Side-chain choices in a nanobody against a Streptomyces YceI-like protein

The starting design is a nanobody that lays its CDR3 loop across the strands and loops of a lipid/polyisoprenoid-binding YceI-like domain-containing protein from Streptomyces. All structures and binding effects here are predictions, not measurements, and may be mistaken.

Target: MTVDGTWAITYQGPTGDKQADLVLSTDGTTMTGTFDGTPIDDGEIHGTEFSYTAKLTSPAKIKVKTTGTVDGDTMSGKVKAAFMTFKFSGKRKAE

Starting design: QVQLVESGGGLVQAGGSLRLSCAVSGRTSSIDYTGWFRQAPGKEREFVAGIDRSGERSYVADSAKGRFTISRDNAKNSVYLQMDSLKPEDTALYYCAALVKADWFFVGLSSEYDYWGQGTQVTVSS

Backbone model:
Amino acid sequence: MTVDGTWAITYQGPTGDKQADLVLSTDGTTMTGTFDGTPIDDGEIHGTEFSYTAKLTSPAKIKVKTTGTVDGDTMSGKVKAAFMTFKFSGKRKAE
Amino acid sequence: QVQLVESGGGLVQAGGSLRLSCAVSGRTSSIDYTGWFRQAPGKEREFVAGIDRSGERSYVADSAKGRFTISRDNAKNSVYLQMDSLKPEDTALYYCAALVKADWFFVGLSSEYDYWGQGTQVTVSS
Repeated sequence: MTVDGTWAITYQGPTGDKQADLVLSTDGTTMTGTFDGTPIDDGEIHGTEFSYTAKLTSPAKIKVKTTGTVDGDTMSGKVKAAFMTFKFSGKRKAE
Repeated sequence: QVQLVESGGGLVQAGGSLRLSCAVSGRTSSIDYTGWFRQAPGKEREFVAGIDRSGERSYVADSAKGRFTISRDNAKNSVYLQMDSLKPEDTALYYCAALVKADWFFVGLSSEYDYWGQGTQVTVSS
């Protein structure tokens, strides 16, 4: 699968760059996994484009919505949360 | 203890400009992030812009991107919101808030902020 695996994600966040791991698995157009250890919801992949949501609960409850595109061993996209939209880039982690 | 005092609000015609100031006093070295929020009648409090301790990182919410600019002057312990191309929908009570421990996505949540000013009114007439 082109997106299956572990990705090192860098967000251009409001307090500086932040890194997190995104673990993805696909079954058809359904995408599952974890965002920084939190299970993702509503994961979809269509061609090279994917989306998911996640409900973070610590330090506070927030819902994030991610959309992105995979290109080989890289990905890029946007995360929307709390009136804010952040860009991210990612690289596939070595196994 | 941290105190925040906003100033610079007022009445302005659509298309005009205002500059809001937030004077921060007390234990200012404990503040990771300073944000501007606004609340119009009948609406929830909305993140507008924020800036980190050093001023190197700032963020403007999607509704104000390209029109508002946030900056800070650490020598004066002040944070500024420059508001250009104002629209009637920008009418709101504007609050400055300080966050002791910032964590990436959470700086947009008003419930996470530790200290708040009393607010300054901005009214944009058509």

Numbering is sequential along each chain, not an antibody scheme. The binder's Trp104, Phe105 and Phe106 cover a largely hydrophobic target surface that includes Tyr11, Phe35, Leu56 and Phe86. Its CDR1 and CDR2 meet the target loop around Thr15, while CDR2 and the framework reach target residues Phe83 through Phe86. This is the first working design, and each trial is made on, and compared with, the working design of the moment.

Q: The binder's Leu109, in CDR3, rests against target Ile62. What does Leu109Val do?

A: It is predicted to be tolerated, ranking about level, and is not adopted. Valine still reaches target Ile62, so a shorter hydrophobic side chain seems sufficient.

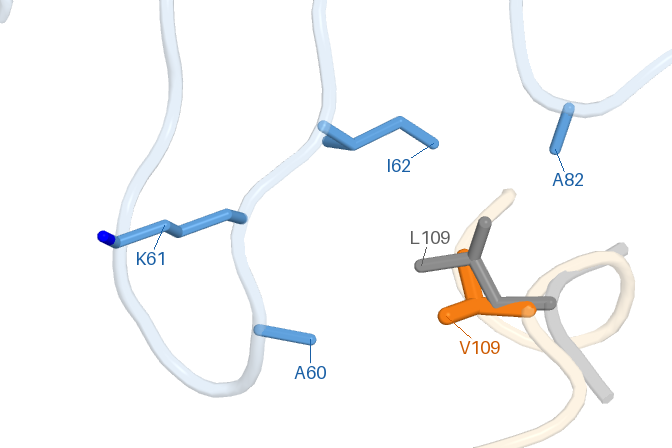
Leu109Val beside target Ala60, Lys61, Ile62 and Ala82, with the old side chain gray, the new one orange and target residues blue. In every panel, a dashed line is a polar contact in that particular model; the text follows the consensus of the predictions, so the two can differ.

Q: Trp104 in CDR3 contacts target Tyr11, Lys18 and Phe35. How does Trp104Phe fare?

A: It ranks better and becomes the working design. Phenylalanine keeps target Tyr11 and Lys18, gives up Phe35, and adds Gln12, Gly13, Pro14 and Phe86. The smaller ring probably settles more closely against this strand and loop.

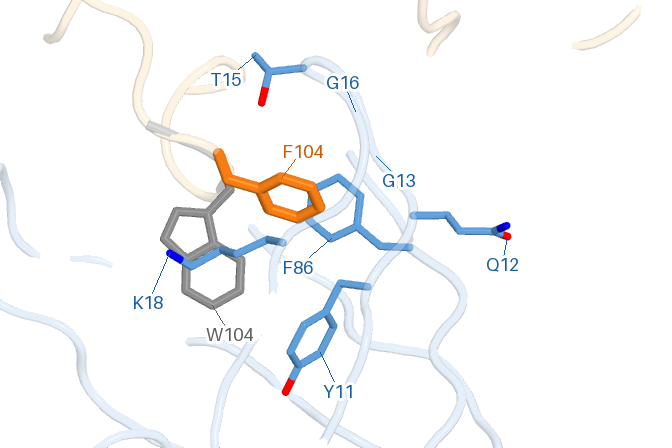
Trp104Phe with target Tyr11, Gln12, Gly13, Lys18 and Phe86.

Q: Phe104 now lies along target Tyr11 through Pro14, plus Lys18 and Phe86. What follows from Phe104Gly?

A: The prediction is highly damaging, so Phe104 stays. Glycine offers only a backbone hydrogen bond to target Thr15, and other binder residues lose contacts too. Removing the ring likely leaves a gap and loosens the loop.

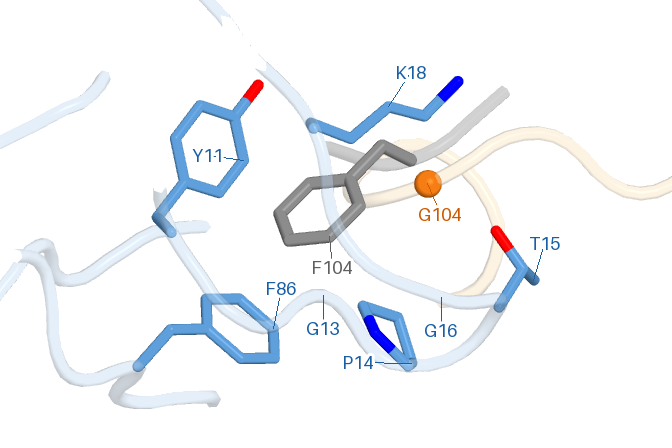
Phe104Gly with target Tyr11, Pro14, Thr15, Lys18 and Phe86.

Q: What about Phe104Tyr, which adds a hydroxyl to that same ring between target Tyr11, Lys18 and Phe86?

A: It ranks far lower and is dropped. Tyrosine hydrogen-bonds to the backbone of target Asp17 but loses Gln12, Gly13 and Phe86. Accommodating the hydroxyl may displace the ring, costing more than the bond returns.

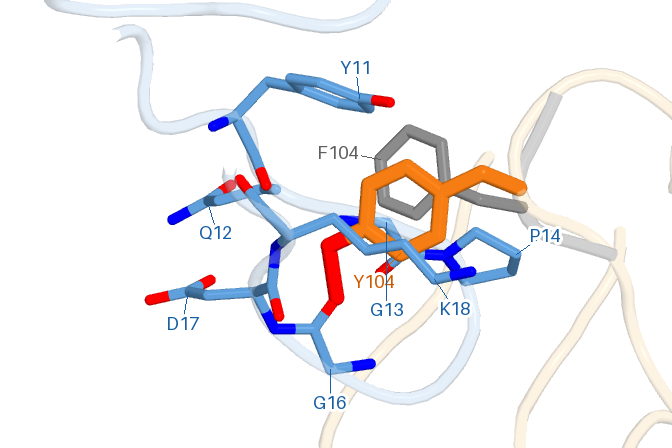
Phe104Tyr with target Tyr11, Pro14, Asp17 and Lys18.

Q: Phe106 in CDR3 touches target Leu56, Ser58, Pro59, Ala60 and Ile62. What is the effect of Phe106His?

A: It is predicted to be advantageous and is carried forward. Histidine lets go of target Leu56 and Ser58, keeps the others, and hydrogen-bonds to the Ala60 backbone. A polar ring plausibly suits a loop with backbone groups available for bonding.

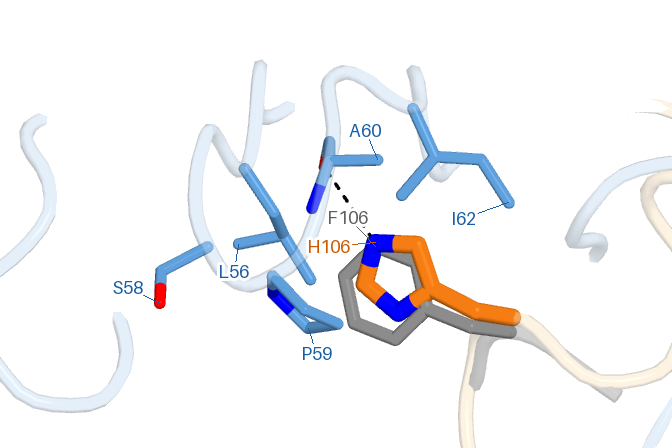
Phe106His with target Leu56, Ser58, Pro59, Ala60 and Ile62.

Q: His106 sits against target Pro59, Ala60 and Ile62. How does His106Ala compare?

A: It is predicted to destabilize the complex greatly, and His106 remains. Alanine only grazes target Ala60. Packing and hydrogen bond vanish together, so their separate worth is unclear.

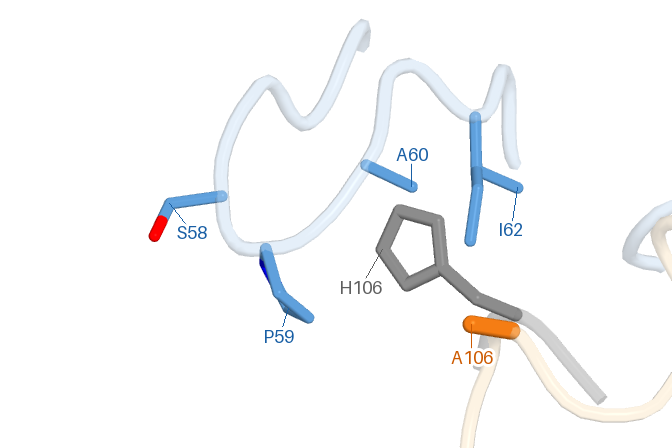
His106Ala with target Ser58, Pro59, Ala60 and Ile62.

Q: The binder's Ser58, in CDR2, just brushes target Pro14. What happens with Ser58Ala?

A: The substitution is predicted to be harmless but brings no clear gain, so serine stays. Alanine makes no lasting target contact, and the binder's Tyr33 loses its bond to target Pro14 and its contact with Thr15. Position 58 appears peripheral.

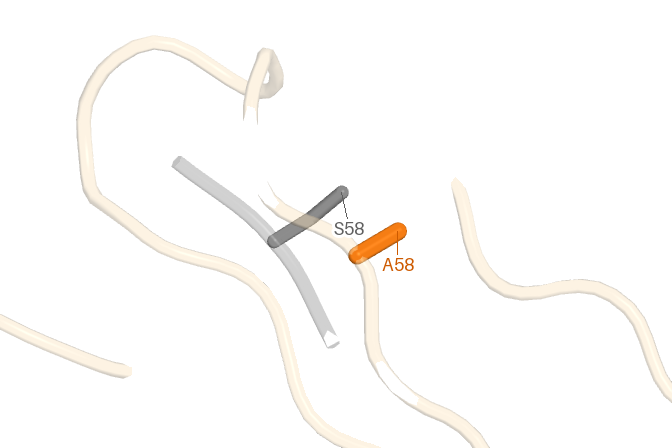
Ser58Ala, with no target residue close enough to be drawn.

Q: Gly108 in CDR3 lightly touches target Ala82, Phe83 and Met84. What comes of Gly108Ser?

A: It ranks far worse and is discarded. No reliable binding pose emerges, so contacts cannot explain the result. Glycine may permit a close approach or a backbone bend that serine hinders.

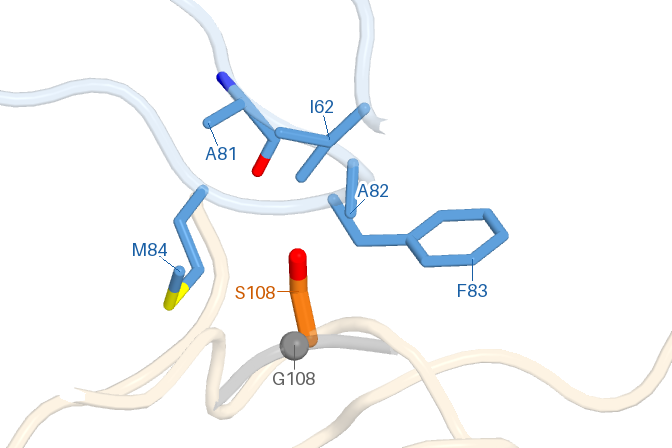
Gly108Ser laid onto the earlier design's pose, near target Ala82, Phe83 and Met84.

Q: Phe105 in CDR3 nestles among target Tyr11, Lys18, Phe35, Leu56 and Phe86. How does Phe105Trp perform?

A: It ranks higher and joins Phe104 and His106 in the working design. Tryptophan retains those partners and reaches target Val79, while the binder's Leu109 picks up target Ala82. The larger ring probably fills this hydrophobic hollow more completely.

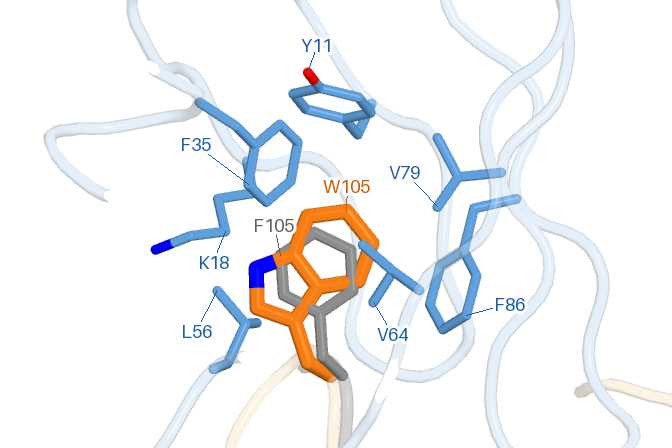
Phe105Trp with target Tyr11, Lys18, Phe35, Leu56, Val79 and Phe86.

Q: Asp103 in CDR3 leans on target Pro59. What does Asp103Leu bring?

A: It is predicted to be very harmful and is set aside. Leucine still touches target Pro59, and other binder residues even gain contacts, so the contacts do not account for the drop.

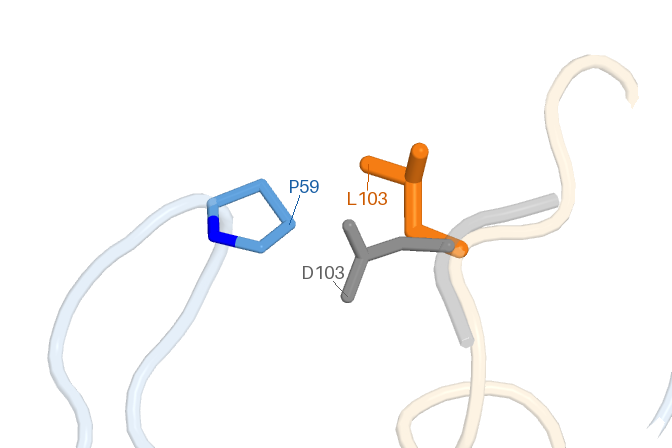
Asp103Leu beside target Pro59.

Q: And Asp103Tyr, which replaces the same aspartate at target Pro59 with an aromatic ring?

A: This ranks much lower, leaving Asp103 in place. Tyrosine keeps target Pro59, but the binder's Phe104 loses target Phe86 and its Trp105 loses target Lys18. Both replacements are bulkier and uncharged, suggesting that aspartate's size or charge supports the loop's shape.

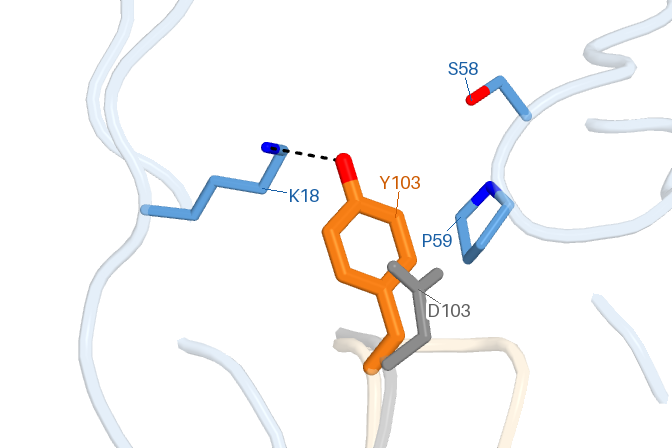
Asp103Tyr with target Lys18, Ser58 and Pro59.

Q: Trp105 occupies the hollow formed by target Tyr11, Lys18, Phe35, Leu56, Val79 and Phe86. What is the result of Trp105Ile?

A: The variant ranks far worse and is not kept. It yields no dependable pose to inspect. A short, branched side chain may be unable to anchor the loop as a broad ring does.

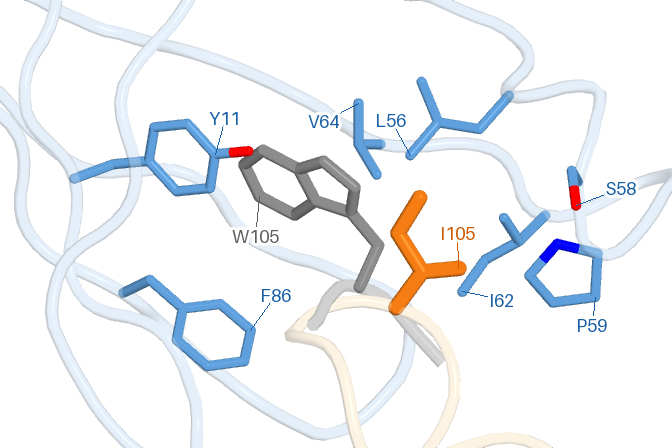
Trp105Ile with target Tyr11, Leu56, Ile62, Val64 and Phe86.

Q: Glu112 in CDR3 skims target Pro59 and Ala60. How does Glu112Trp turn out?

A: It ranks lower, so Glu112 stays. Tryptophan packs against both target residues, and some contacts appear elsewhere, which leaves the decline unexplained. This edge position may prefer a polar side chain that faces water.

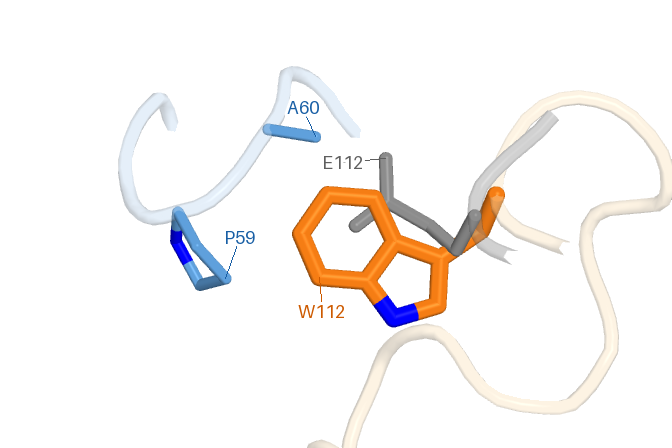
Glu112Trp beside target Pro59 and Ala60.

Q: Trp105 spans the target's hollow from Tyr11 and Lys18 to Val79 and Phe86. What does Trp105Leu do?

A: It is predicted to be severely damaging, and tryptophan is retained. Leucine reaches only target Ala81 and Phe86, and the binder's Phe104 loses target Gln12 and Phe86. Together with the isoleucine result, this suggests that hydrophobicity without aromatic breadth falls short.

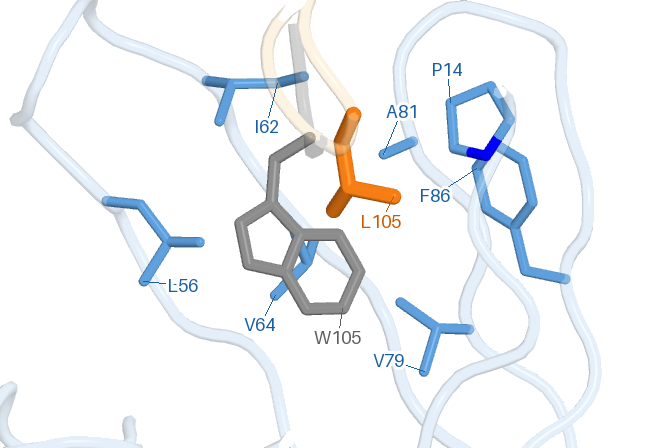
Trp105Leu with target Leu56, Val79, Ala81 and Phe86.

Q: Phe104 currently contacts target Tyr11, Gln12, Gly13, Asp17, Lys18 and Phe86. What happens when Phe104Trp restores the original residue?

A: It is predicted to destabilize the complex sharply, so Phe104 stands. Tryptophan returns to target Tyr11, Lys18 and Phe35 and adds a backbone hydrogen bond to Thr15. However, the binder's Trp105 loses target Tyr11 and Lys18, and its His106 loses the bond to target Ala60. Adjacent tryptophans probably compete for the same space.

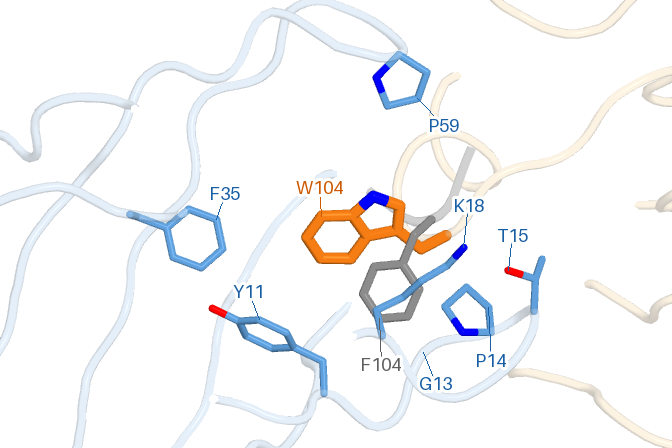
Phe104Trp with target Tyr11, Thr15, Lys18 and Phe35.

Q: Ala102 in CDR3 makes only glancing contact with target Thr15. How does Ala102Tyr fare?

A: It ranks far lower and is not adopted. No trustworthy pose is obtained, so the cause is uncertain, but a large ring may crowd the target loop or distort CDR3.

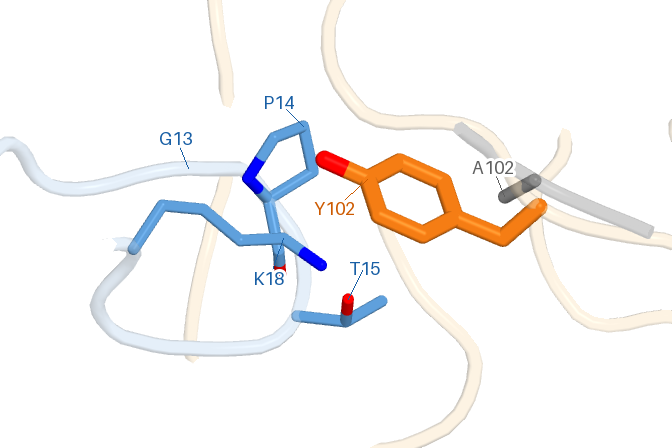
Ala102Tyr with target Gly13, Pro14, Thr15 and Lys18.

The best design overall carries Trp104Phe + Phe106His + Phe105Trp. It ranks far better than the starting design, and its interface is predicted with confidence.

Final design: QVQLVESGGGLVQAGGSLRLSCAVSGRTSSIDYTGWFRQAPGKEREFVAGIDRSGERSYVADSAKGRFTISRDNAKNSVYLQMDSLKPEDTALYYCAALVKADFWHVGLSSEYDYWGQGTQVTVSS

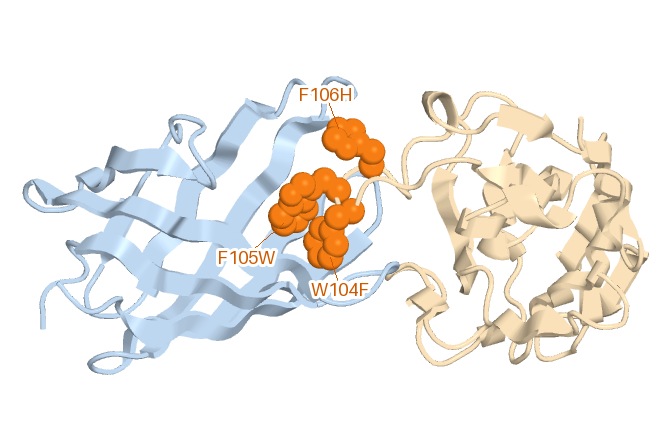
The whole final complex, with the target pale blue, the binder pale orange and the side chains that differ from the start as orange spheres.

The predictions favor an interface carried by neighboring CDR3 rings, each matched to its site. Position 104 does best with phenylalanine against target Tyr11 through Gly13, Lys18 and Phe86. Position 105 prefers tryptophan in the hollow lined by target Phe35, Leu56 and Val79. Position 106 favors histidine, which both packs against the target loop and bonds to the Ala60 backbone. Around them, the binder's Tyr33, Phe47, Arg57, Tyr59, Asp62 and Val107 contact the target near Pro14 and Phe83 through Thr85, although none was varied.

The predictions also favor keeping the binder's Ala102 and Gly108 small and retaining Asp103 and Glu112, while positions 58 and 109 accept modest trimming. They argue against glycine, tyrosine or tryptophan at 104, aliphatic side chains at 105, alanine at 106, and added hydrophobic bulk at 103 or 112.